The target is the large ribosomal subunit protein mL49 of Tigriopus californicus, possibly just one domain of it: MLPVYIHHNIKSQVMRTKVARVDGDLFALRDDLKKFLFERYQMDFISQVGEVYGKVIFRGDFEQDFKEFLIAKGF

The starting binder is an antibody Fv, numbered sequentially along each chain: VH: EVKLEESGGGLVQPGGSMKLSCAASGFNFGFMDADWVRQSPEKGLEWVAEIKTKSYNYAIHYAESVKGRFTVSRDDSKSSVYLQMNSLRAEDTGIYYCSGQYLQYWGQGTLVTVSA VL: QVVLTQSPGIMSASPGEKVTITCSASSSVDEVYWFQQKPGTSPKLWIYSTSNLMSGVPARFRGSGSGTSYSLTISRMEAEDAATYYCQQDDDYPWTFGGGTKLEIK

The site spans target Y41 in a helix, the following loop with M43, F45 and I46, and strands bearing V14, M15, R16 and R59. The heavy chain covers Y41, M43 and F45, while the light chain meets both arginines and the loop at K11 and S12. Nothing here is measured: all structures and outcomes are computed. Each step edits the parent, the best design so far.

## Step 1: heavy-chain 31, light-chain 48

As far as predicted binding goes, heavy-chain F31H with light-chain Y48T is beneficial. In CDR-H1, histidine rests against target Y41, F45 and F62 just as phenylalanine does. The smaller framework threonine still meets target I46 but gives up tyrosine's contact and backbone hydrogen bond with S47. These contacts do not explain the gain. Both edits enter the parent.

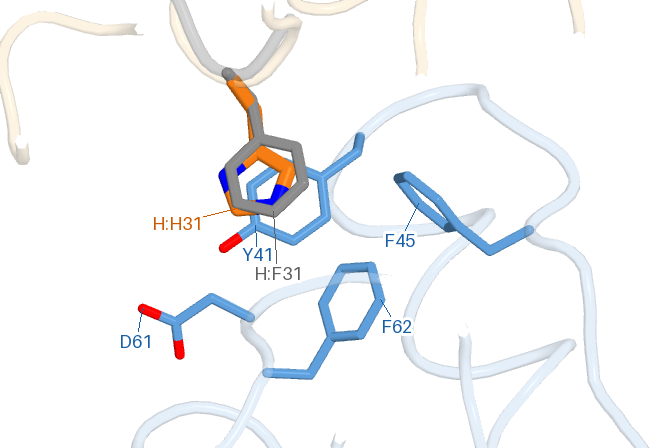
Heavy-chain F31H beside target Y41, F45, D61 and F62, with the old side chain gray, the new one orange and the target blue. Dashes in these pictures mark polar contacts in a single prediction; the text counts only contacts that most of the models share.

## Step 2: heavy-chain 102, light-chain 92

Basically, heavy-chain Y102P with light-chain D92N pushes predicted binding downward. The CDR-H3 tyrosine lies against target V14, R59 and G60 and hydrogen-bonds with M15 and R59. Proline, lacking both the long side chain and a backbone NH, only touches R59, a plausible reason for the decline. Light-chain N92 stays against target K11 but carries no complementary charge. The parent stands.

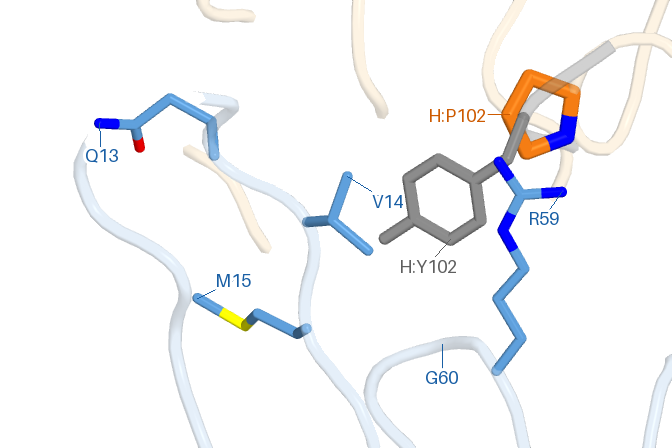
Heavy-chain Y102P with target V14, M15, R59 and G60.

## Step 3: heavy-chain 28, light-chain 91

If heavy-chain N28W and light-chain D91L were made, binding would be expected to suffer. Tryptophan repeats asparagine's contact and backbone hydrogen bond with target Y41, so its bulk adds no new partner. In CDR-L3, leucine loses the backbone hydrogen bond to target N9 and only grazes K11 and S12. Light-chain Y93 also loses its backbone bond to target K11, suggesting a disturbed loop. Neither edit is kept.

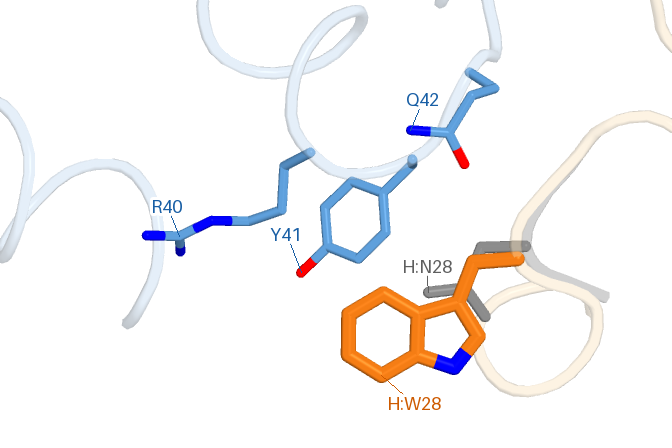
Heavy-chain N28W near target R40, Y41 and Q42.

## Step 4: heavy-chain 31 and 34

For predicted binding, heavy-chain H31F with A34S is detrimental. Phenylalanine meets the same target aromatics as histidine, and position 34 has no lasting target contact before or after. The effect may be indirect, since heavy-chain Y102 loses its hold on target G60 and the M15 backbone. The parent is unchanged.

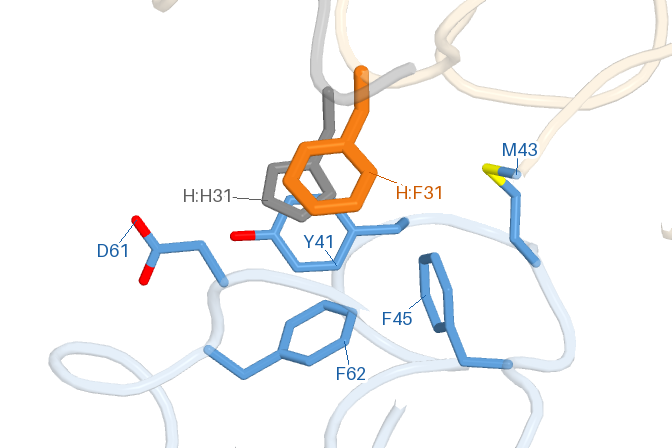
Heavy-chain H31F among target Y41, M43, F45 and F62.

## Step 5: heavy-chain 56, light-chain 48

Heavy-chain Y56W with light-chain T48N moves predicted binding downward. In CDR-H2, tryptophan keeps target M15 and reaches H8 and Q13, but forfeits the hydrogen bond to D61 that tyrosine's hydroxyl can supply. The more polar asparagine scarcely reaches hydrophobic target I46. Heavy-chain Y102 also loses hydrogen bonds to target M15 and R59, so several losses may contribute. Both edits are dropped.

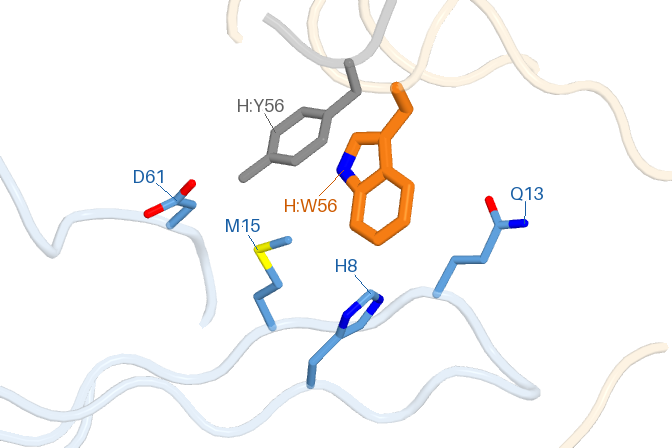
Heavy-chain Y56W with target H8, Q13, M15 and D61.

## Step 6: heavy-chain 102, light-chain 92

With heavy-chain Y102Q and light-chain D92N, modelled binding would probably be compromised. Glutamine touches and hydrogen-bonds to target R59 but lacks tyrosine's reach to V14, M15 and G60. As in step 2, light-chain N92 stays beside target K11, and light-chain Y33 loses its hydrogen bond to target R16. D92N appears in both steps, so the missing tyrosine cannot take all the blame. The parent stays.

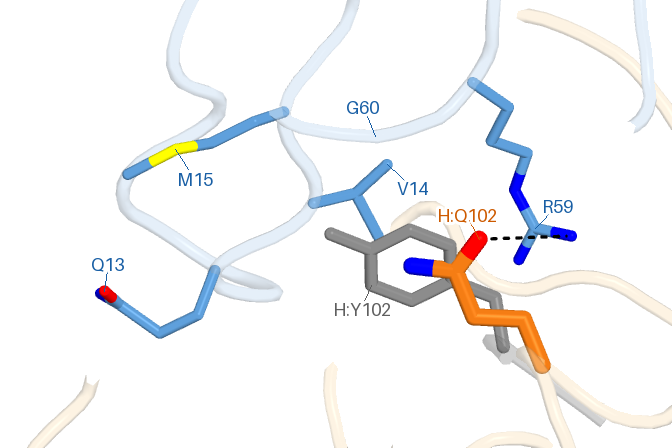
Heavy-chain Y102Q with target V14, M15, R59 and G60.

## Step 7: heavy-chain 27 and 33

As far as predicted binding goes, heavy-chain F27V with D33Y is strongly beneficial. Valine retains target M43 while releasing Q42. At position 33, an aspartate with no lasting contact gives way to a ring against target M15, a good chemical match for methionine. Heavy-chain N28 gains hydrogen bonds with target R40 and Q42, although some contacts elsewhere disappear. New hydrophobic contact and a resettled CDR-H1 could both contribute, and both edits carry forward.

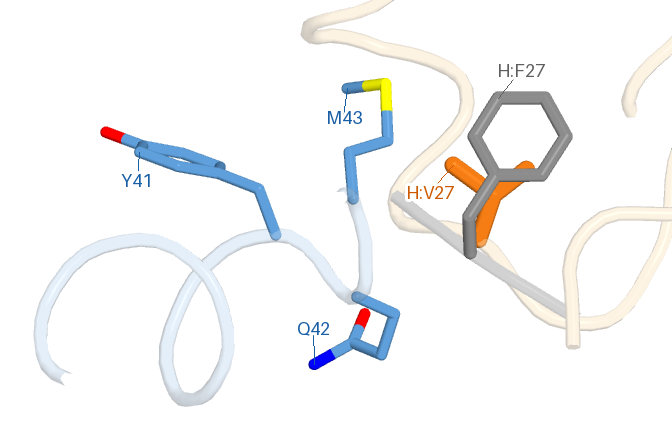
Heavy-chain F27V near target Y41, Q42 and M43.

## Step 8: heavy-chain 101, light-chain 48

Basically, heavy-chain Q101G with light-chain T48Y pushes predicted binding sharply downward. In the parent, the CDR-H3 glutamine lies against target M43 and F45, and the threonine against I46. The edited binder cannot be placed reliably, so its contacts are unknown. Glycine may leave a gap and loosen CDR-H3, but the returning tyrosine is also suspect. Neither edit survives.

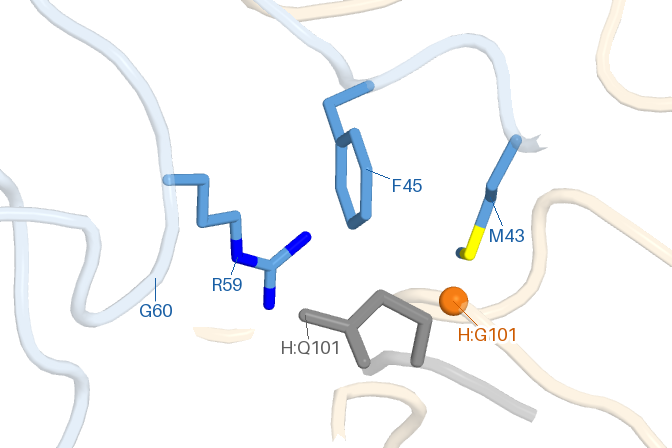
Heavy-chain Q101G with target M43, F45, R59 and G60.

## Step 9: heavy-chain 102, light-chain 52

If heavy-chain Y102E and light-chain N52Y were made, binding would be expected to fall severely. Glutamate removes the ring lying against target V14 and R59, while tyrosine adds bulk where the CDR-L2 asparagine only brushes target S47 and Q48. No dependable complex emerges. A negative charge near arginine looks attractive, but like proline and glutamine it may be a poor substitute for the ring. The parent stands.

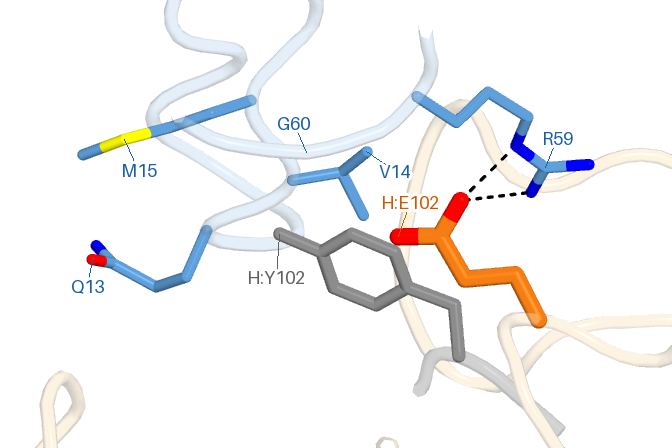
Heavy-chain Y102E with target V14, M15, R59 and G60.

## Step 10: light-chain 33 and 52

For predicted binding, light-chain Y33R with N52A is highly detrimental. The CDR-L1 tyrosine hydrogen-bonds to target R16 and leans on R59, so arginine here could be repelled by both. Alanine removes an asparagine with only marginal contact. Repulsion is the likelier explanation, though the edited complex is too uncertain to show it. Both edits are discarded.

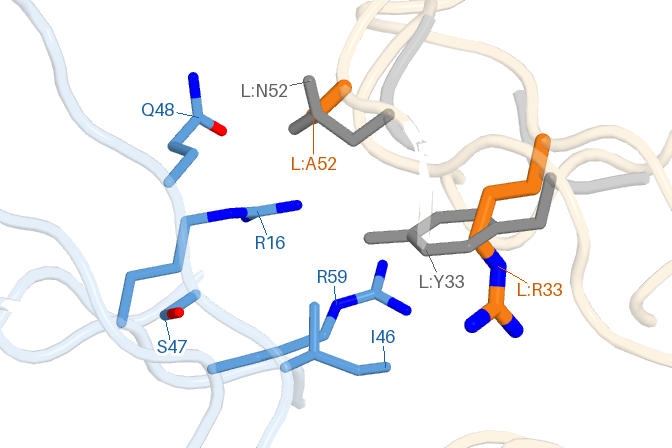
Light-chain Y33R and N52A with target R16, S47, Q48 and R59.

## Step 11: heavy-chain 33, light-chain 91

Heavy-chain Y33F with light-chain D91S sends predicted binding downward. Phenylalanine keeps the contact with target M15, but serine loses the backbone hydrogen bond to target N9 and only skims that region. Together with step 3, this suggests aspartate helps shape CDR-L3, although the missing tyrosine hydroxyl could also matter. The parent is retained.

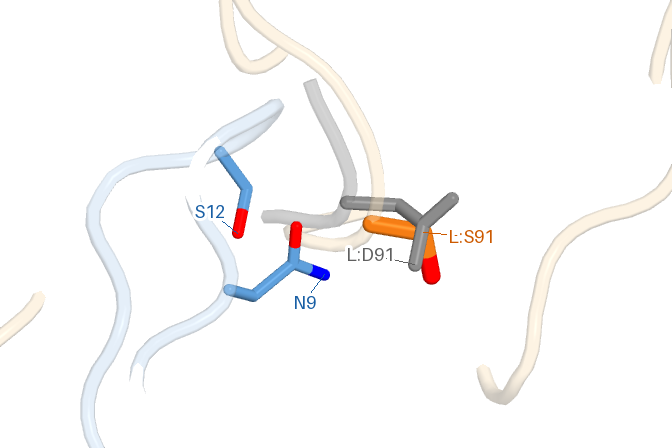
Light-chain D91S near target N9 and S12.

## Step 12: heavy-chain 32, light-chain 31

With heavy-chain M32I and light-chain E31A, modelled binding would probably be badly compromised. Alanine abolishes glutamate's salt bridge to target R16. Isoleucine still meets target M43, yet heavy-chain N28 loses its hydrogen bonds with target R40 and Q42, perhaps because the branched side chain shifts CDR-H1. Either change could be costly, and neither is kept.

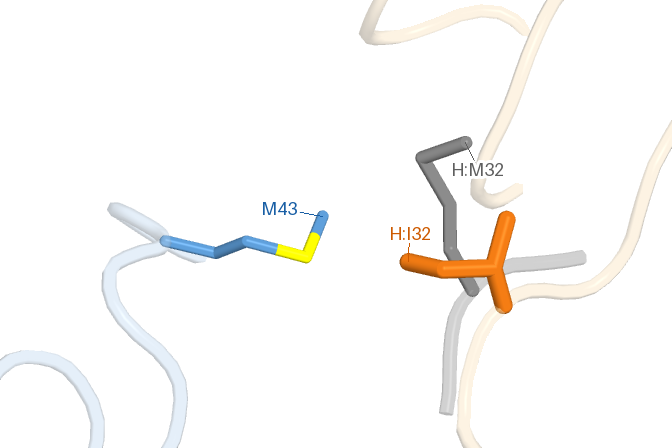
Heavy-chain M32I beside target M43.

## Step 13: heavy-chain 31, light-chain 48

As far as predicted binding goes, heavy-chain H31F with light-chain T48Y is strongly detrimental. Phenylalanine touches target Y41 as histidine does, and tyrosine regains S47 alongside I46. Elsewhere, heavy-chain N28 loses its bond to target Q42, and heavy-chain K52 and H61 lose target Q13. The larger pair may shift how the binder sits. This reversal supports the step 1 edits as a pair, and the parent keeps them.

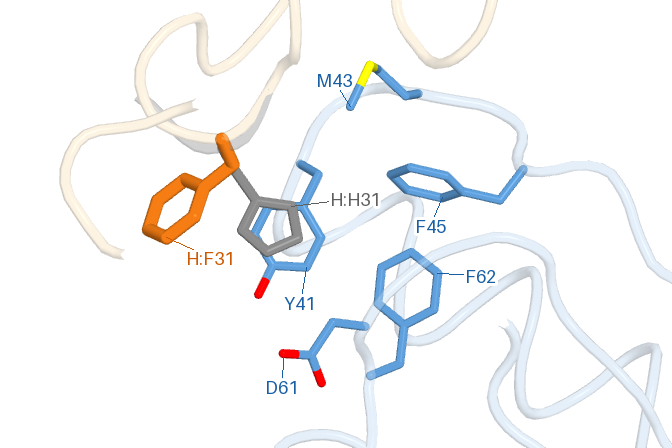
Heavy-chain H31F among target Y41, M43, F45 and F62.

## Step 14: heavy-chain 105, light-chain 93

Basically, heavy-chain Y105V with light-chain Y93N leaves predicted binding about where it is. Valine keeps target M43 but loses the hydrogen bond to the D44 backbone. Asparagine preserves the backbone bond to target K11 while giving up S12 and Q13. New contacts from heavy-chain V2 and Q104 to target M43, and from heavy-chain Q101 to target R59, may compensate. The parent stays.

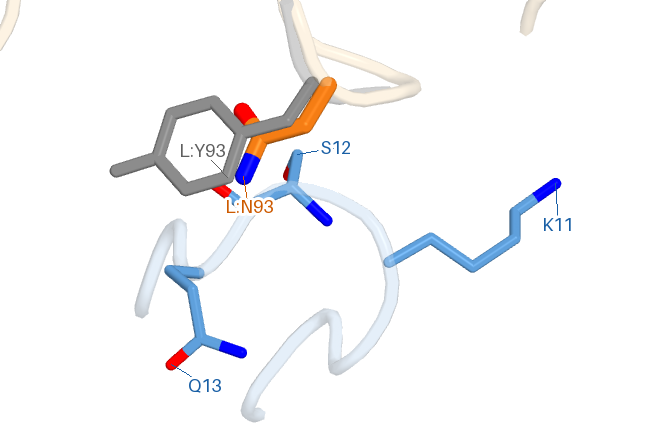
Light-chain Y93N with target K11, S12 and Q13.

## Step 15: heavy-chain 28, light-chain 93

If heavy-chain N28A and light-chain Y93L were made, binding would be expected to improve. Alanine loses the hydrogen bond to target R40 but keeps those with Y41 and Q42, which use its backbone. Leucine preserves tyrosine's contacts with target K11, S12 and Q13. Light-chain D92 now forms a salt bridge with target K11, which may outweigh light-chain D91 losing its bond to target N9. Both edits carry forward.

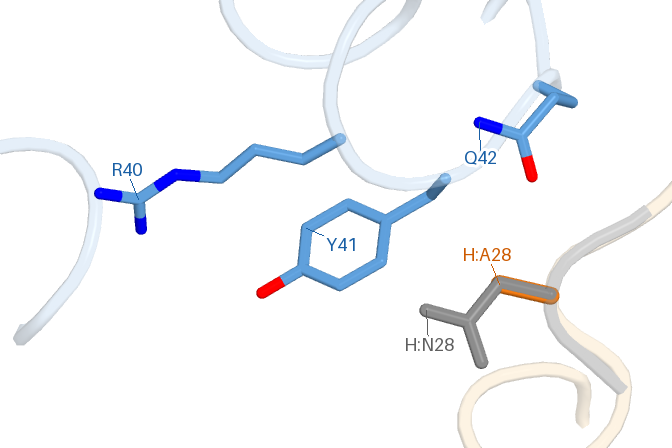
Heavy-chain N28A near target R40, Y41 and Q42.

## What the target wants

The best design combines heavy-chain F27V, N28A, F31H and D33Y with light-chain Y48T and Y93L. Its interface is modelled with confidence, and its predicted binding is far better than at the start.

Its sequence is: VH: EVKLEESGGGLVQPGGSMKLSCAASGVAFGHMYADWVRQSPEKGLEWVAEIKTKSYNYAIHYAESVKGRFTVSRDDSKSSVYLQMNSLRAEDTGIYYCSGQYLQYWGQGTLVTVSA VL: QVVLTQSPGIMSASPGEKVTITCSASSSVDEVYWFQQKPGTSPKLWITSTSNLMSGVPARFRGSGSGTSYSLTISRMEAEDAATYYCQQDDDLPWTFGGGTKLEIK

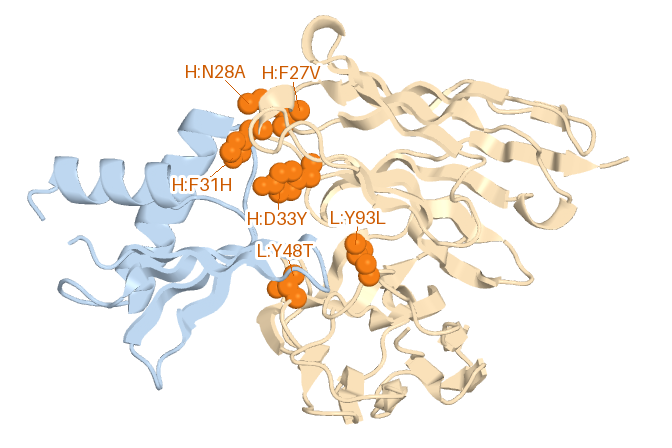
The final complex, with the target pale blue, the binder pale orange and side chains that differ from the start as orange spheres.

Because edits come in pairs, single-position preferences remain inferences. Around target Y41, M43 and F45, the predictions favor compact heavy-chain V27 and A28, with H31, M32 and Q101 covering the hydrophobic surface. They favor tyrosines at heavy-chain 33, 56 and 102, whose rings cover target M15, V14 and R59 and whose hydroxyls allow hydrogen bonding.

On the light chain, the predictions favor acidic E31, D90 and D92 opposite target R16, R59 and K11, with Y33 beside the arginines and D91 retained. Small T48 suits target I46, and L93 suffices along K11 to Q13. They argue against positive charge facing the arginines, removing the acids, replacing heavy-chain Y102 or Q101, and restoring heavy-chain F31 and light-chain Y48 together.